# Designing an antibody against a four-helix bundle

The binder covers a mostly helical surface of a four-helix bundle protein from Bacteroidota. Acidic D68, D75 and D78 lie alongside L71 and L74, while another stretch presents Y109, Y113, E114 and K117, followed by Y123 in a loop.

Target, possibly one domain of the protein: MSVYSKNFKHQLIWQKSLELVQEIYALTRQLDITKQKNLITQLRNNVDALHSNIALSLIKIYSNSYNDIILQSLDLCDNLRAQILLLLKDQYITEIIANDKLEKINTIYQALYELLKEKNLPYAN

Starting antibody Fv: VH: DVKLQESGGGSVKLGGSLKLSCVVSGFIDFPGDESWVRQTPEKRLELVAVIDDDGDNKYYPDNVKGRFTISRDNAENTLYLQMSSLKSEDTALYYCARSSHVGPVFKYWGQGTSVTVSS VL: DIQLTQSPASLAVSLGQRATISCRASQSLKKDERSVLHWYQHKPGQPPKLLIKYANKLLSGVPARFSGSGSGTDFTLNIHPVEEEDTATYYCQHTKDFPVTFGGGTKLEIK

Backbone model:
Amino acid sequence: MSVYSKNFKHQLIWQKSLELVQEIYALTRQLDITKQKNLITQLRNNVDALHSNIALSLIKIYSNSYNDIILQSLDLCDNLRAQILLLLKDQYITEIIANDKLEKINTIYQALYELLKEKNLPYAN
Amino acid sequence: DVKLQESGGGSVKLGGSLKLSCVVSGFIDFPGDESWVRQTPEKRLELVAVIDDDGDNKYYPDNVKGRFTISRDNAENTLYLQMSSLKSEDTALYYCARSSHVGPVFKYWGQGTSVTVSS
Amino acid sequence: DIQLTQSPASLAVSLGQRATISCRASQSLKKDERSVLHWYQHKPGQPPKLLIKYANKLLSGVPARFSGSGSGTDFTLNIHPVEEEDTATYYCQHTKDFPVTFGGGTKLEIK
Repeated sequence: MSVYSKNFKHQLIWQKSLELVQEIYALTRQLDITKQKNLITQLRNNVDALHSNIALSLIKIYSNSYNDIILQSLDLCDNLRAQILLLLKDQYITEIIANDKLEKINTIYQALYELLKEKNLPYAN
Repeated sequence: DVKLQESGGGSVKLGGSLKLSCVVSGFIDFPGDESWVRQTPEKRLELVAVIDDDGDNKYYPDNVKGRFTISRDNAENTLYLQMSSLKSEDTALYYCARSSHVGPVFKYWGQGTSVTVSS
Repeated sequence: DIQLTQSPASLAVSLGQRATISCRASQSLKKDERSVLHWYQHKPGQPPKLLIKYANKLLSGVPARFSGSGSGTDFTLNIHPVEEEDTATYYCQHTKDFPVTFGGGTKLEIK
């Protein structure tokens, strides 16, 4: 894959992660802070870390730490999904809102996963 | 979160065949690796097969290679295990499992389907 | 293939005390600056549950009384304080190379 193609992919993922930051903050502003303070904080911290890690992955694209940064970003997506599902389970958000956020998280996840697969060979059979 | 449901287990004679299925629900898409893992009567856990998200890459340990085939239908969110030339050592509780990263760290598991191979 | 040897094979621990479970690998489990050793809990009648990935990273929803440590070839799962619901078999698993393999399991009983 050319340097231009890989840089374009990172910029696209970065833009989607920025949009996700904005949406998570908008969502969490609607939640009851007295009952959900820990989850609101976790959601905001995780989405901020995700956005920062995606930017860092571009800077570190040739570094030995690149794979670790992508793996951490995939973990942050997993945590965000789990947190959205907790909000749904406890009925603080609707299924429509939850599915919308899960789709956006999954889009970023899939794009990050493909970057990791390109660096790591698939299973040999 | 993600729910996996196995089916197709049962009793089968030595040399027989059986096809297991695993339906995945609670996901919008199929963005991870799927695996079959079995628990033997001795309570050992063993990898049986792995398939990647688009089905292009598969892995089988030597003891099932050539006898078992993993496949997936992403339109139906279903994972399959075709077992042939079954041996007594294939008797086990078969789980489908899903990982979210390259490499099989099994975050999501089904309830298992039992396979008994008898003479 | 990489062998994982768990010890002890079984242990009984009084409620509220510490359970210590060991996993030893036949070769180093370091990959890309990570220890690719993971811990599962398996209760009868339930599927296995991933507790810890990459030696010491607790999954969301796993109680803080579970912890993992170790590097290279020697790894430890600690449960403190032990609760009644911790009665299970615990497995370590590596993802260094294919085939990924599991330890033989450690059965924990309370009492």

Heavy-chain residues carry the prefix H:, light-chain residues L:, and target residues none. Numbering is sequential along each chain. All structures and binding outcomes here are computational predictions, and none comes from an assay. Each variant is built on, and compared with, the best design so far.

## Loops facing the target's tyrosines

What does H:D33→E/H:S100→R/H:G103→D do?

Prediction: It is deleterious. Originally, H:D33 hydrogen-bonds to Y113 and Y123, the H:S100 backbone bonds to Y109, and H:G103 has no steady partner. All three replacements are larger and may crowd the interface, but the variant cannot be placed reliably, and no single mutation can be blamed.

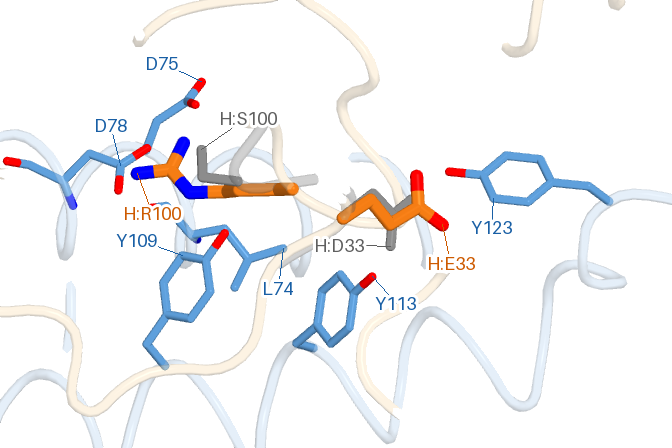
H:S100→R and H:D33→E, overlaid on the earlier pose near D75, Y109, Y113 and Y123, with old side chains gray, new ones orange and target residues blue. Throughout, dashed lines are the polar contacts of just the one model drawn; the discussion ignores those that don't recur across predictions.

How does H:N57→Y in CDR-H2 fare?

Prediction: The mutation is harmful. The asparagine rests against Y123. With tyrosine there, the binding geometry is uncertain, so contacts cannot explain the result.

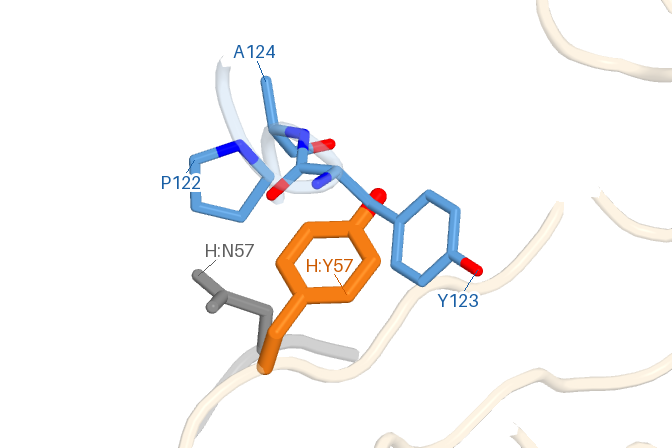
H:N57→Y, overlaid on the earlier pose beside P122, Y123 and A124.

What follows from H:P31→L/L:D32→G/L:R34→T?

Prediction: The combination destabilizes the complex. H:P31 lies against Y109 and Q110, L:D32 grazes the target, and L:R34 touches L71 and forms a salt bridge with D68. No dependable pose emerges. Threonine cannot supply that positive charge, though losing the rigid proline could also matter.

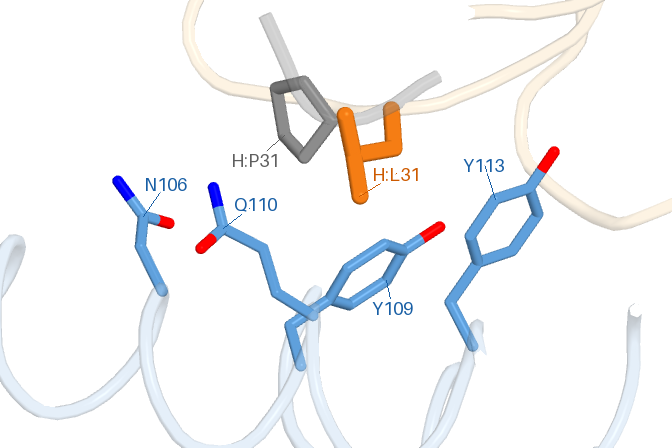
H:P31→L with N106, Y109, Q110 and Y113.

What about H:G103→A in CDR-H3?

Prediction: It is deleterious. The glycine makes no steady contact, and the variant's placement is unresolved. Perhaps the loop needs glycine's backbone freedom or has no room for a methyl group.

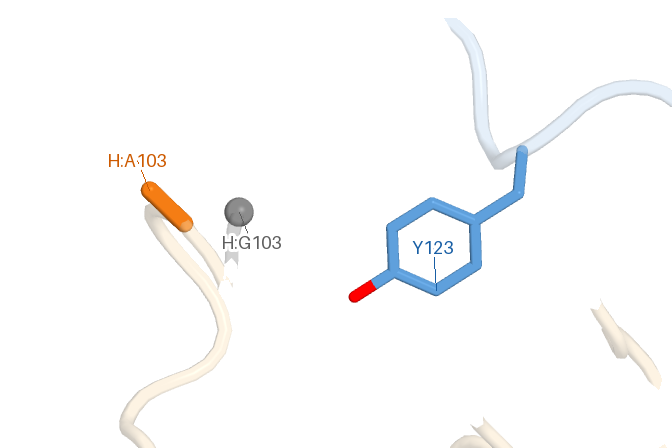
H:G103→A, overlaid on the earlier pose near Y123.

What is the effect of L:F98→Y in CDR-L3?

Prediction: It is strongly beneficial and is carried forward. Both rings lie against Y123, and the added hydroxyl has no evident partner. Elsewhere, H:H101 gains a hydrogen bond to Y109 and closer contact with D75, and H:K65 reaches N125, while H:I28 leaves L102. The benefit may come from better seating of the whole antibody.

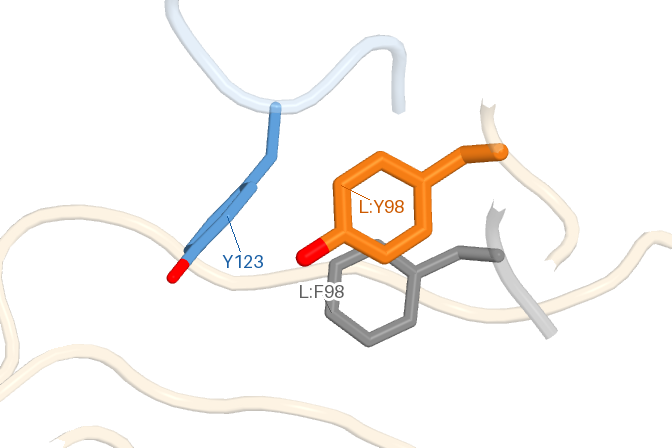
L:F98→Y beside Y123.

## Around the charged patches

How does H:D29→W/H:D53→N/L:E33→L change binding?

Prediction: It stabilizes the complex, and all three mutations are kept. H:D29 only brushes N106, and tryptophan finds no steady partner. L:L33 touches N64 and S65, as the glutamate does. H:N53 trades a salt bridge with K117 for a backbone hydrogen bond to Y113 and removes a negative charge beside E114. Relief of that repulsion is plausible, but its share is not isolated.

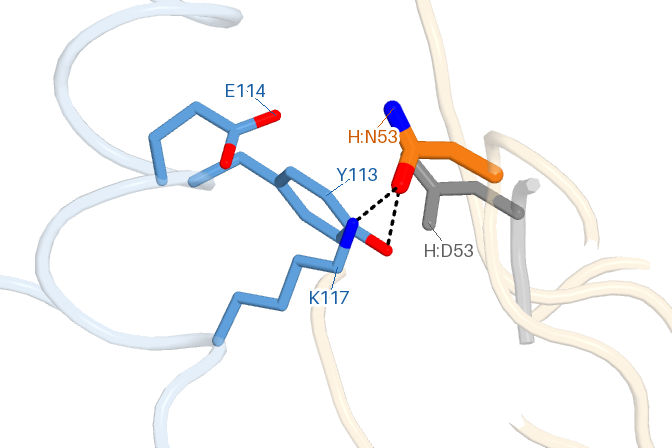
H:D53→N with Y113, E114 and K117.

What happens with H:H101→R in CDR-H3?

Prediction: It is severely harmful. The histidine nestles among L71, L74, D75 and Y109, hydrogen-bonding to the last two. Arginine leaves the antibody without a trustworthy pose. Its charge suits nearby aspartates, but its long side chain probably cannot reproduce the ring's fit.

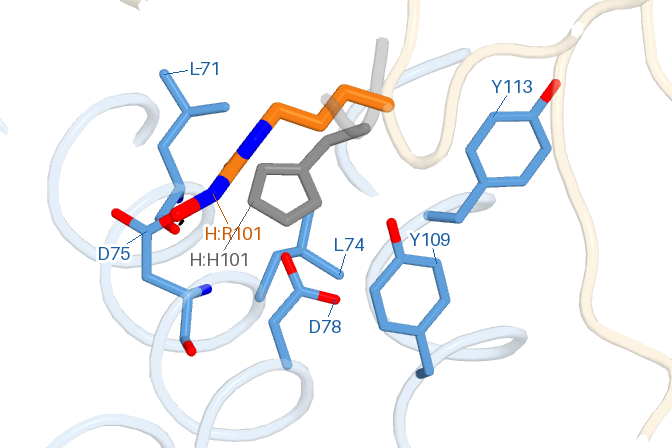
H:H101→R among L71, L74, D75, D78 and Y109.

How does H:D56→S in CDR-H2 compare?

Prediction: It is helpful and joins the best design so far. The aspartate has no steady contact, and serine only skims K117. However, H:N53 gains a hydrogen bond to E114 and H:D33 settles against Y113, while H:P31 leaves Q110. Removing an unpaired charge from this acidic loop may help its neighbours fit.

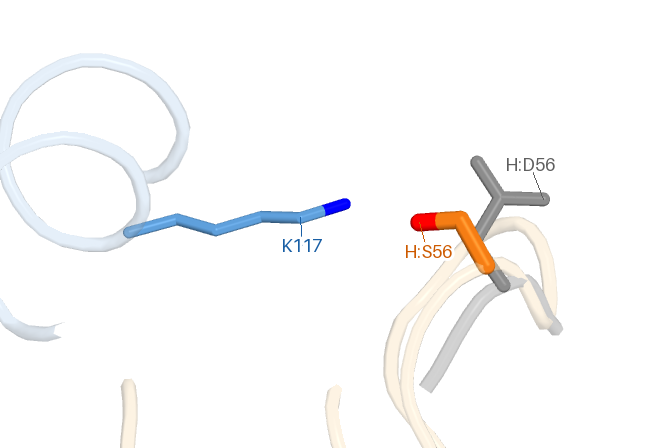
H:D56→S near K117.

What does H:D52→G do in the same loop?

Prediction: It destabilizes the complex. The aspartate forms a salt bridge with K117 and touches Y123, whereas glycine keeps only a faint contact with Y123. H:N53 also loses its bonds to Y113 and E114, suggesting that H:D52 both pairs with the lysine and positions the loop.

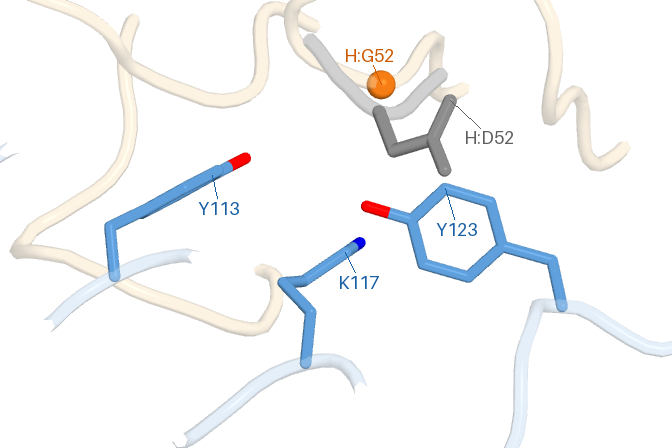
H:D52→G with Y113, K117 and Y123.

## The helix end and its adjoining loop

How does H:N57→Y fare in this updated background?

Prediction: Here it is neutral and is not kept. Tyrosine meets P122 instead of Y123, while H:D33 and H:Y59 lose interactions with Y123. The contacts do not explain why it is harmful only in the starting design, but a mutation's effect can depend on its background.

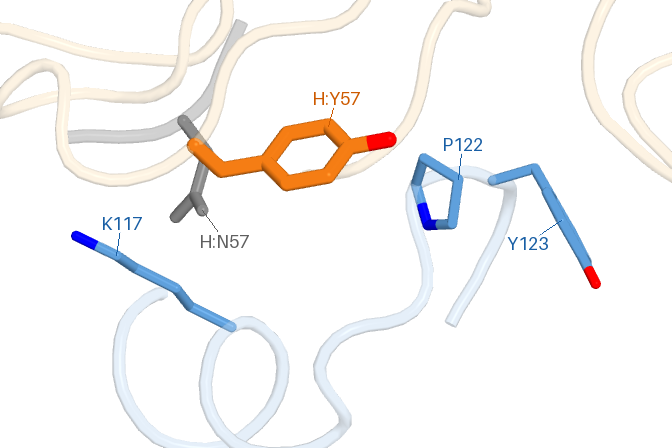
H:N57→Y with K117, P122 and Y123.

What results from H:D54→Y?

Prediction: The mutation is deleterious. Tyrosine hydrogen-bonds to Q110 and E114, but the aspartate's salt bridge with K117 disappears, as does the contact between H:Y59 and Y123. The charge pair seems worth more than the new neutral bonds.

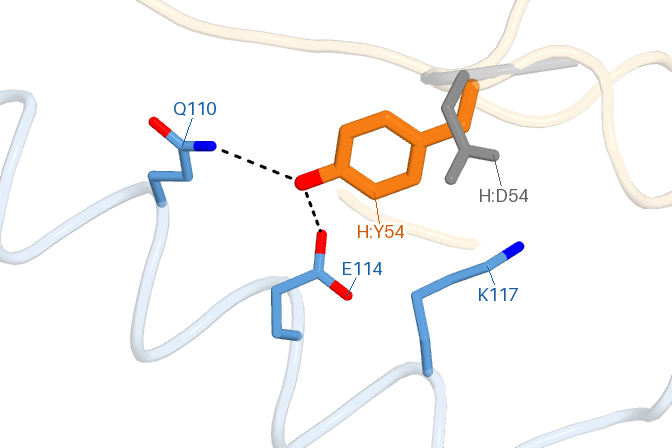
H:D54→Y with Q110, E114 and K117.

What is expected of H:D33→N in CDR-H1?

Prediction: It greatly destabilizes the complex. Aspartate bonds to both Y113 and Y123, asparagine only to Y113, and H:H101 loses hold of Y109. A carboxylate accepts hydrogen bonds from tyrosines better than an amide does. Still, the Y123 bond also vanishes in the neutral H:N57→Y variant, so the missing charge or the shift at H:H101 probably contributes.

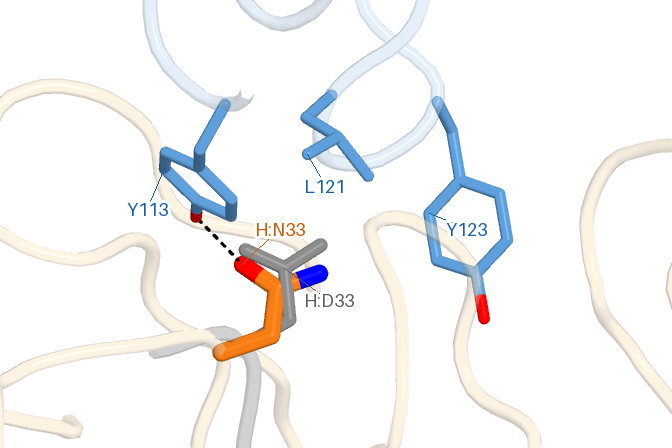
H:D33→N with Y113, L121 and Y123.

## CDR-H3 and the surrounding loops

What does H:I28→V/H:H101→G/L:Y98→L do?

Prediction: It is harmful. H:V28 preserves contacts with N99, L102 and E103 and adds a backbone bond to N106, while L:L98 still touches Y123. H:G101 abandons L71, L74 and D75, making only a backbone bond to Y109. The missing histidine is the likeliest cause, though the other mutations may contribute.

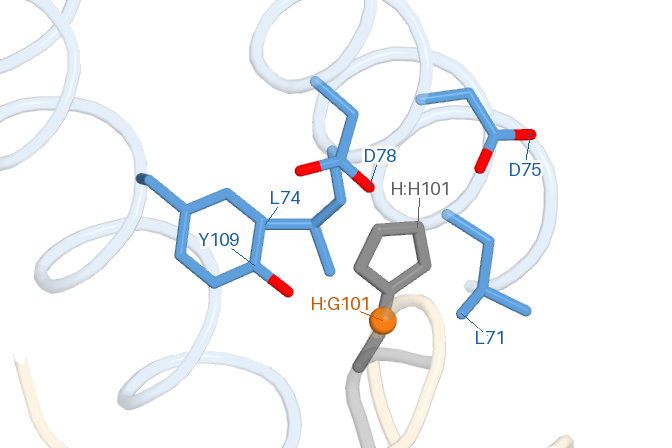
H:H101→G with L71, L74, D75, D78 and Y109.

How does H:S100→D affect the complex?

Prediction: It is neutral and is left out. Serine has no steady contact in this background, and aspartate brings a like charge close to D75 and D78. The contacts do not show why that apparent repulsion is tolerated.

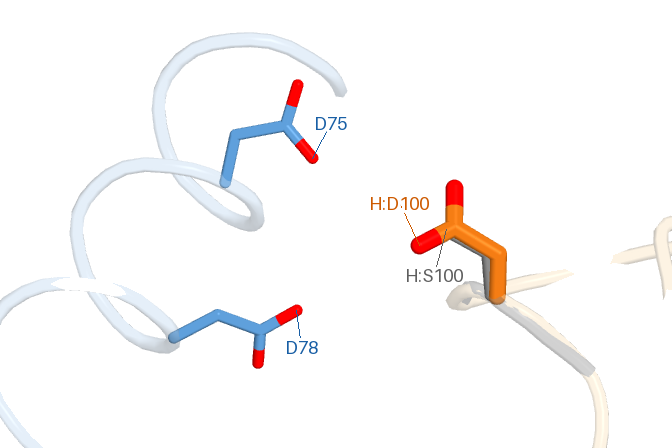
H:S100→D near D75 and D78.

And H:V102→L?

Prediction: The change is harmless but brings no gain, so valine stays. Both side chains touch Y113 and L116, and leucine also reaches K117 and N120. Extra contact with these polar residues apparently adds little.

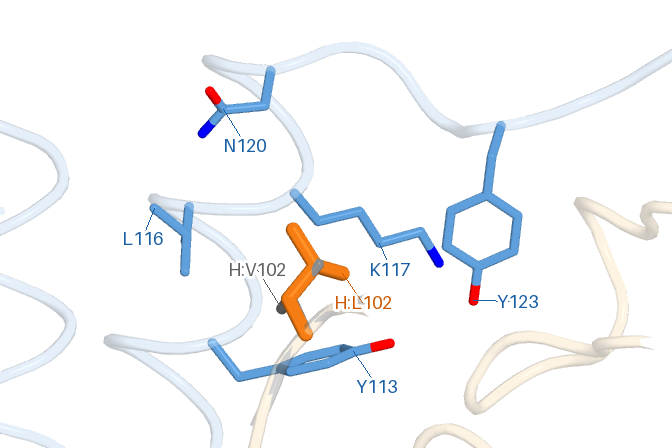
H:V102→L with Y113, L116, K117 and N120.

What comes of H:H101→S/L:D32→F/L:L33→M?

Prediction: The combination is strongly deleterious. Serine loses the histidine's hydrogen bonds and only grazes L71, Y109 and Y113. L:F32 exchanges a hydrogen bond to N67 for contact with N67 and N120, while L:M33 stays against N64 and S65. Every variant lacking H:H101 fares worse, which implicates it here without excluding L:D32.

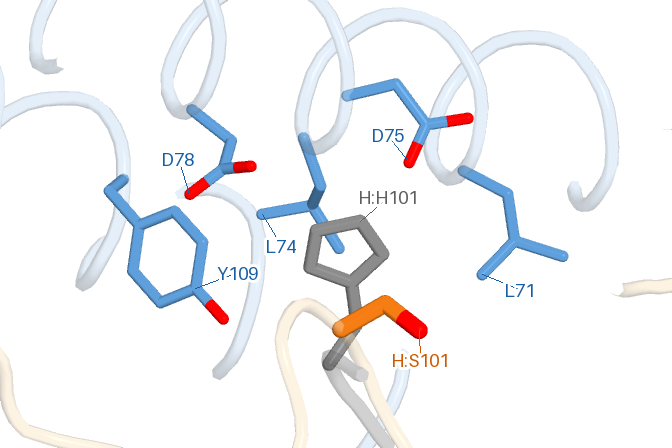
H:H101→S with L71, L74, D75, D78 and Y109.

What is the effect of H:N53→Y in CDR-H2?

Prediction: It is very harmful. Tyrosine bonds to Q110 and E114 but loses the asparagine's bond to K117 and the backbone bond to Y113. H:D33 slips off Y113, and the salt bridge between H:K107 and D78 breaks. Although H:P31 gains contacts, the bulky ring seems to push the antibody out of position.

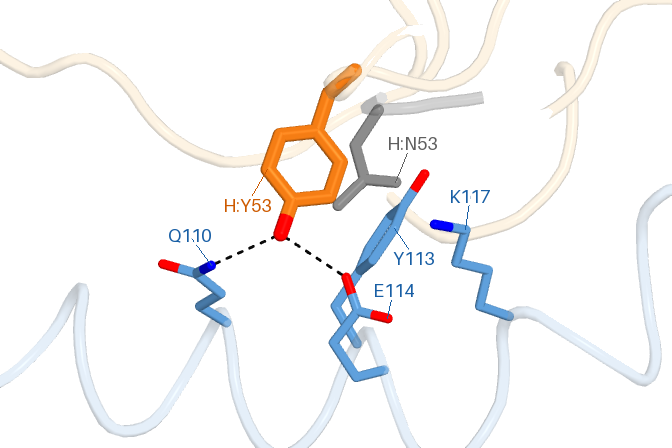
H:N53→Y with Q110, Y113, E114 and K117.

## What the target wants from a binder

The best design overall carries H:D29→W/H:D53→N/H:D56→S/L:E33→L/L:F98→Y. It is predicted to bind far better than the start, with a confidently modelled interface.

Final sequence: VH: DVKLQESGGGSVKLGGSLKLSCVVSGFIWFPGDESWVRQTPEKRLELVAVIDNDGSNKYYPDNVKGRFTISRDNAENTLYLQMSSLKSEDTALYYCARSSHVGPVFKYWGQGTSVTVSS VL: DIQLTQSPASLAVSLGQRATISCRASQSLKKDLRSVLHWYQHKPGQPPKLLIKYANKLLSGVPARFSGSGSGTDFTLNIHPVEEEDTATYYCQHTKDYPVTFGGGTKLEIK

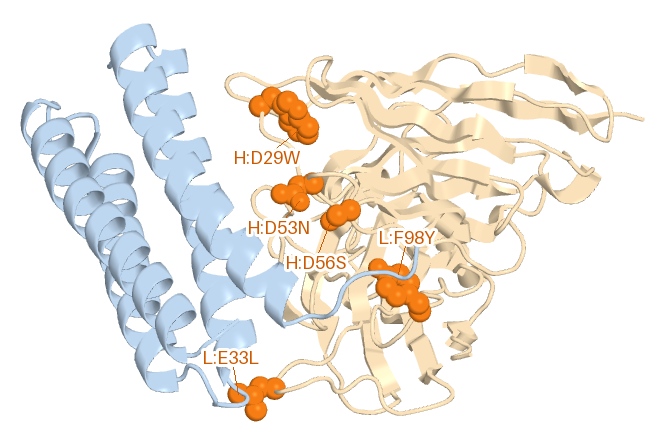
The whole final complex, with the target pale blue, the binder pale orange and side chains that differ from the start as orange spheres.

The predictions favor histidine at H:101, fitted against L71, L74, D75 and Y109, and aspartate at H:33, linking Y113 and Y123. K117 is best met by aspartates at H:52 and H:54, with a compact, neutral asparagine between them beside E114 and serine at H:56. Tyrosine is preferred to phenylalanine at L:98, against Y123, and either valine or leucine suits H:102.

Further modelled support comes from L:R34, L:K53 and H:K107, whose positive charges pair with D68, D75 and D78, and from hydrophobic H:F27 and H:I28 around L102. None of these is tested alone.

The predictions argue against replacing H:H101, neutralizing H:D33, removing the aspartates that pair with K117, putting tyrosine at H:53 or adding a side chain at H:G103.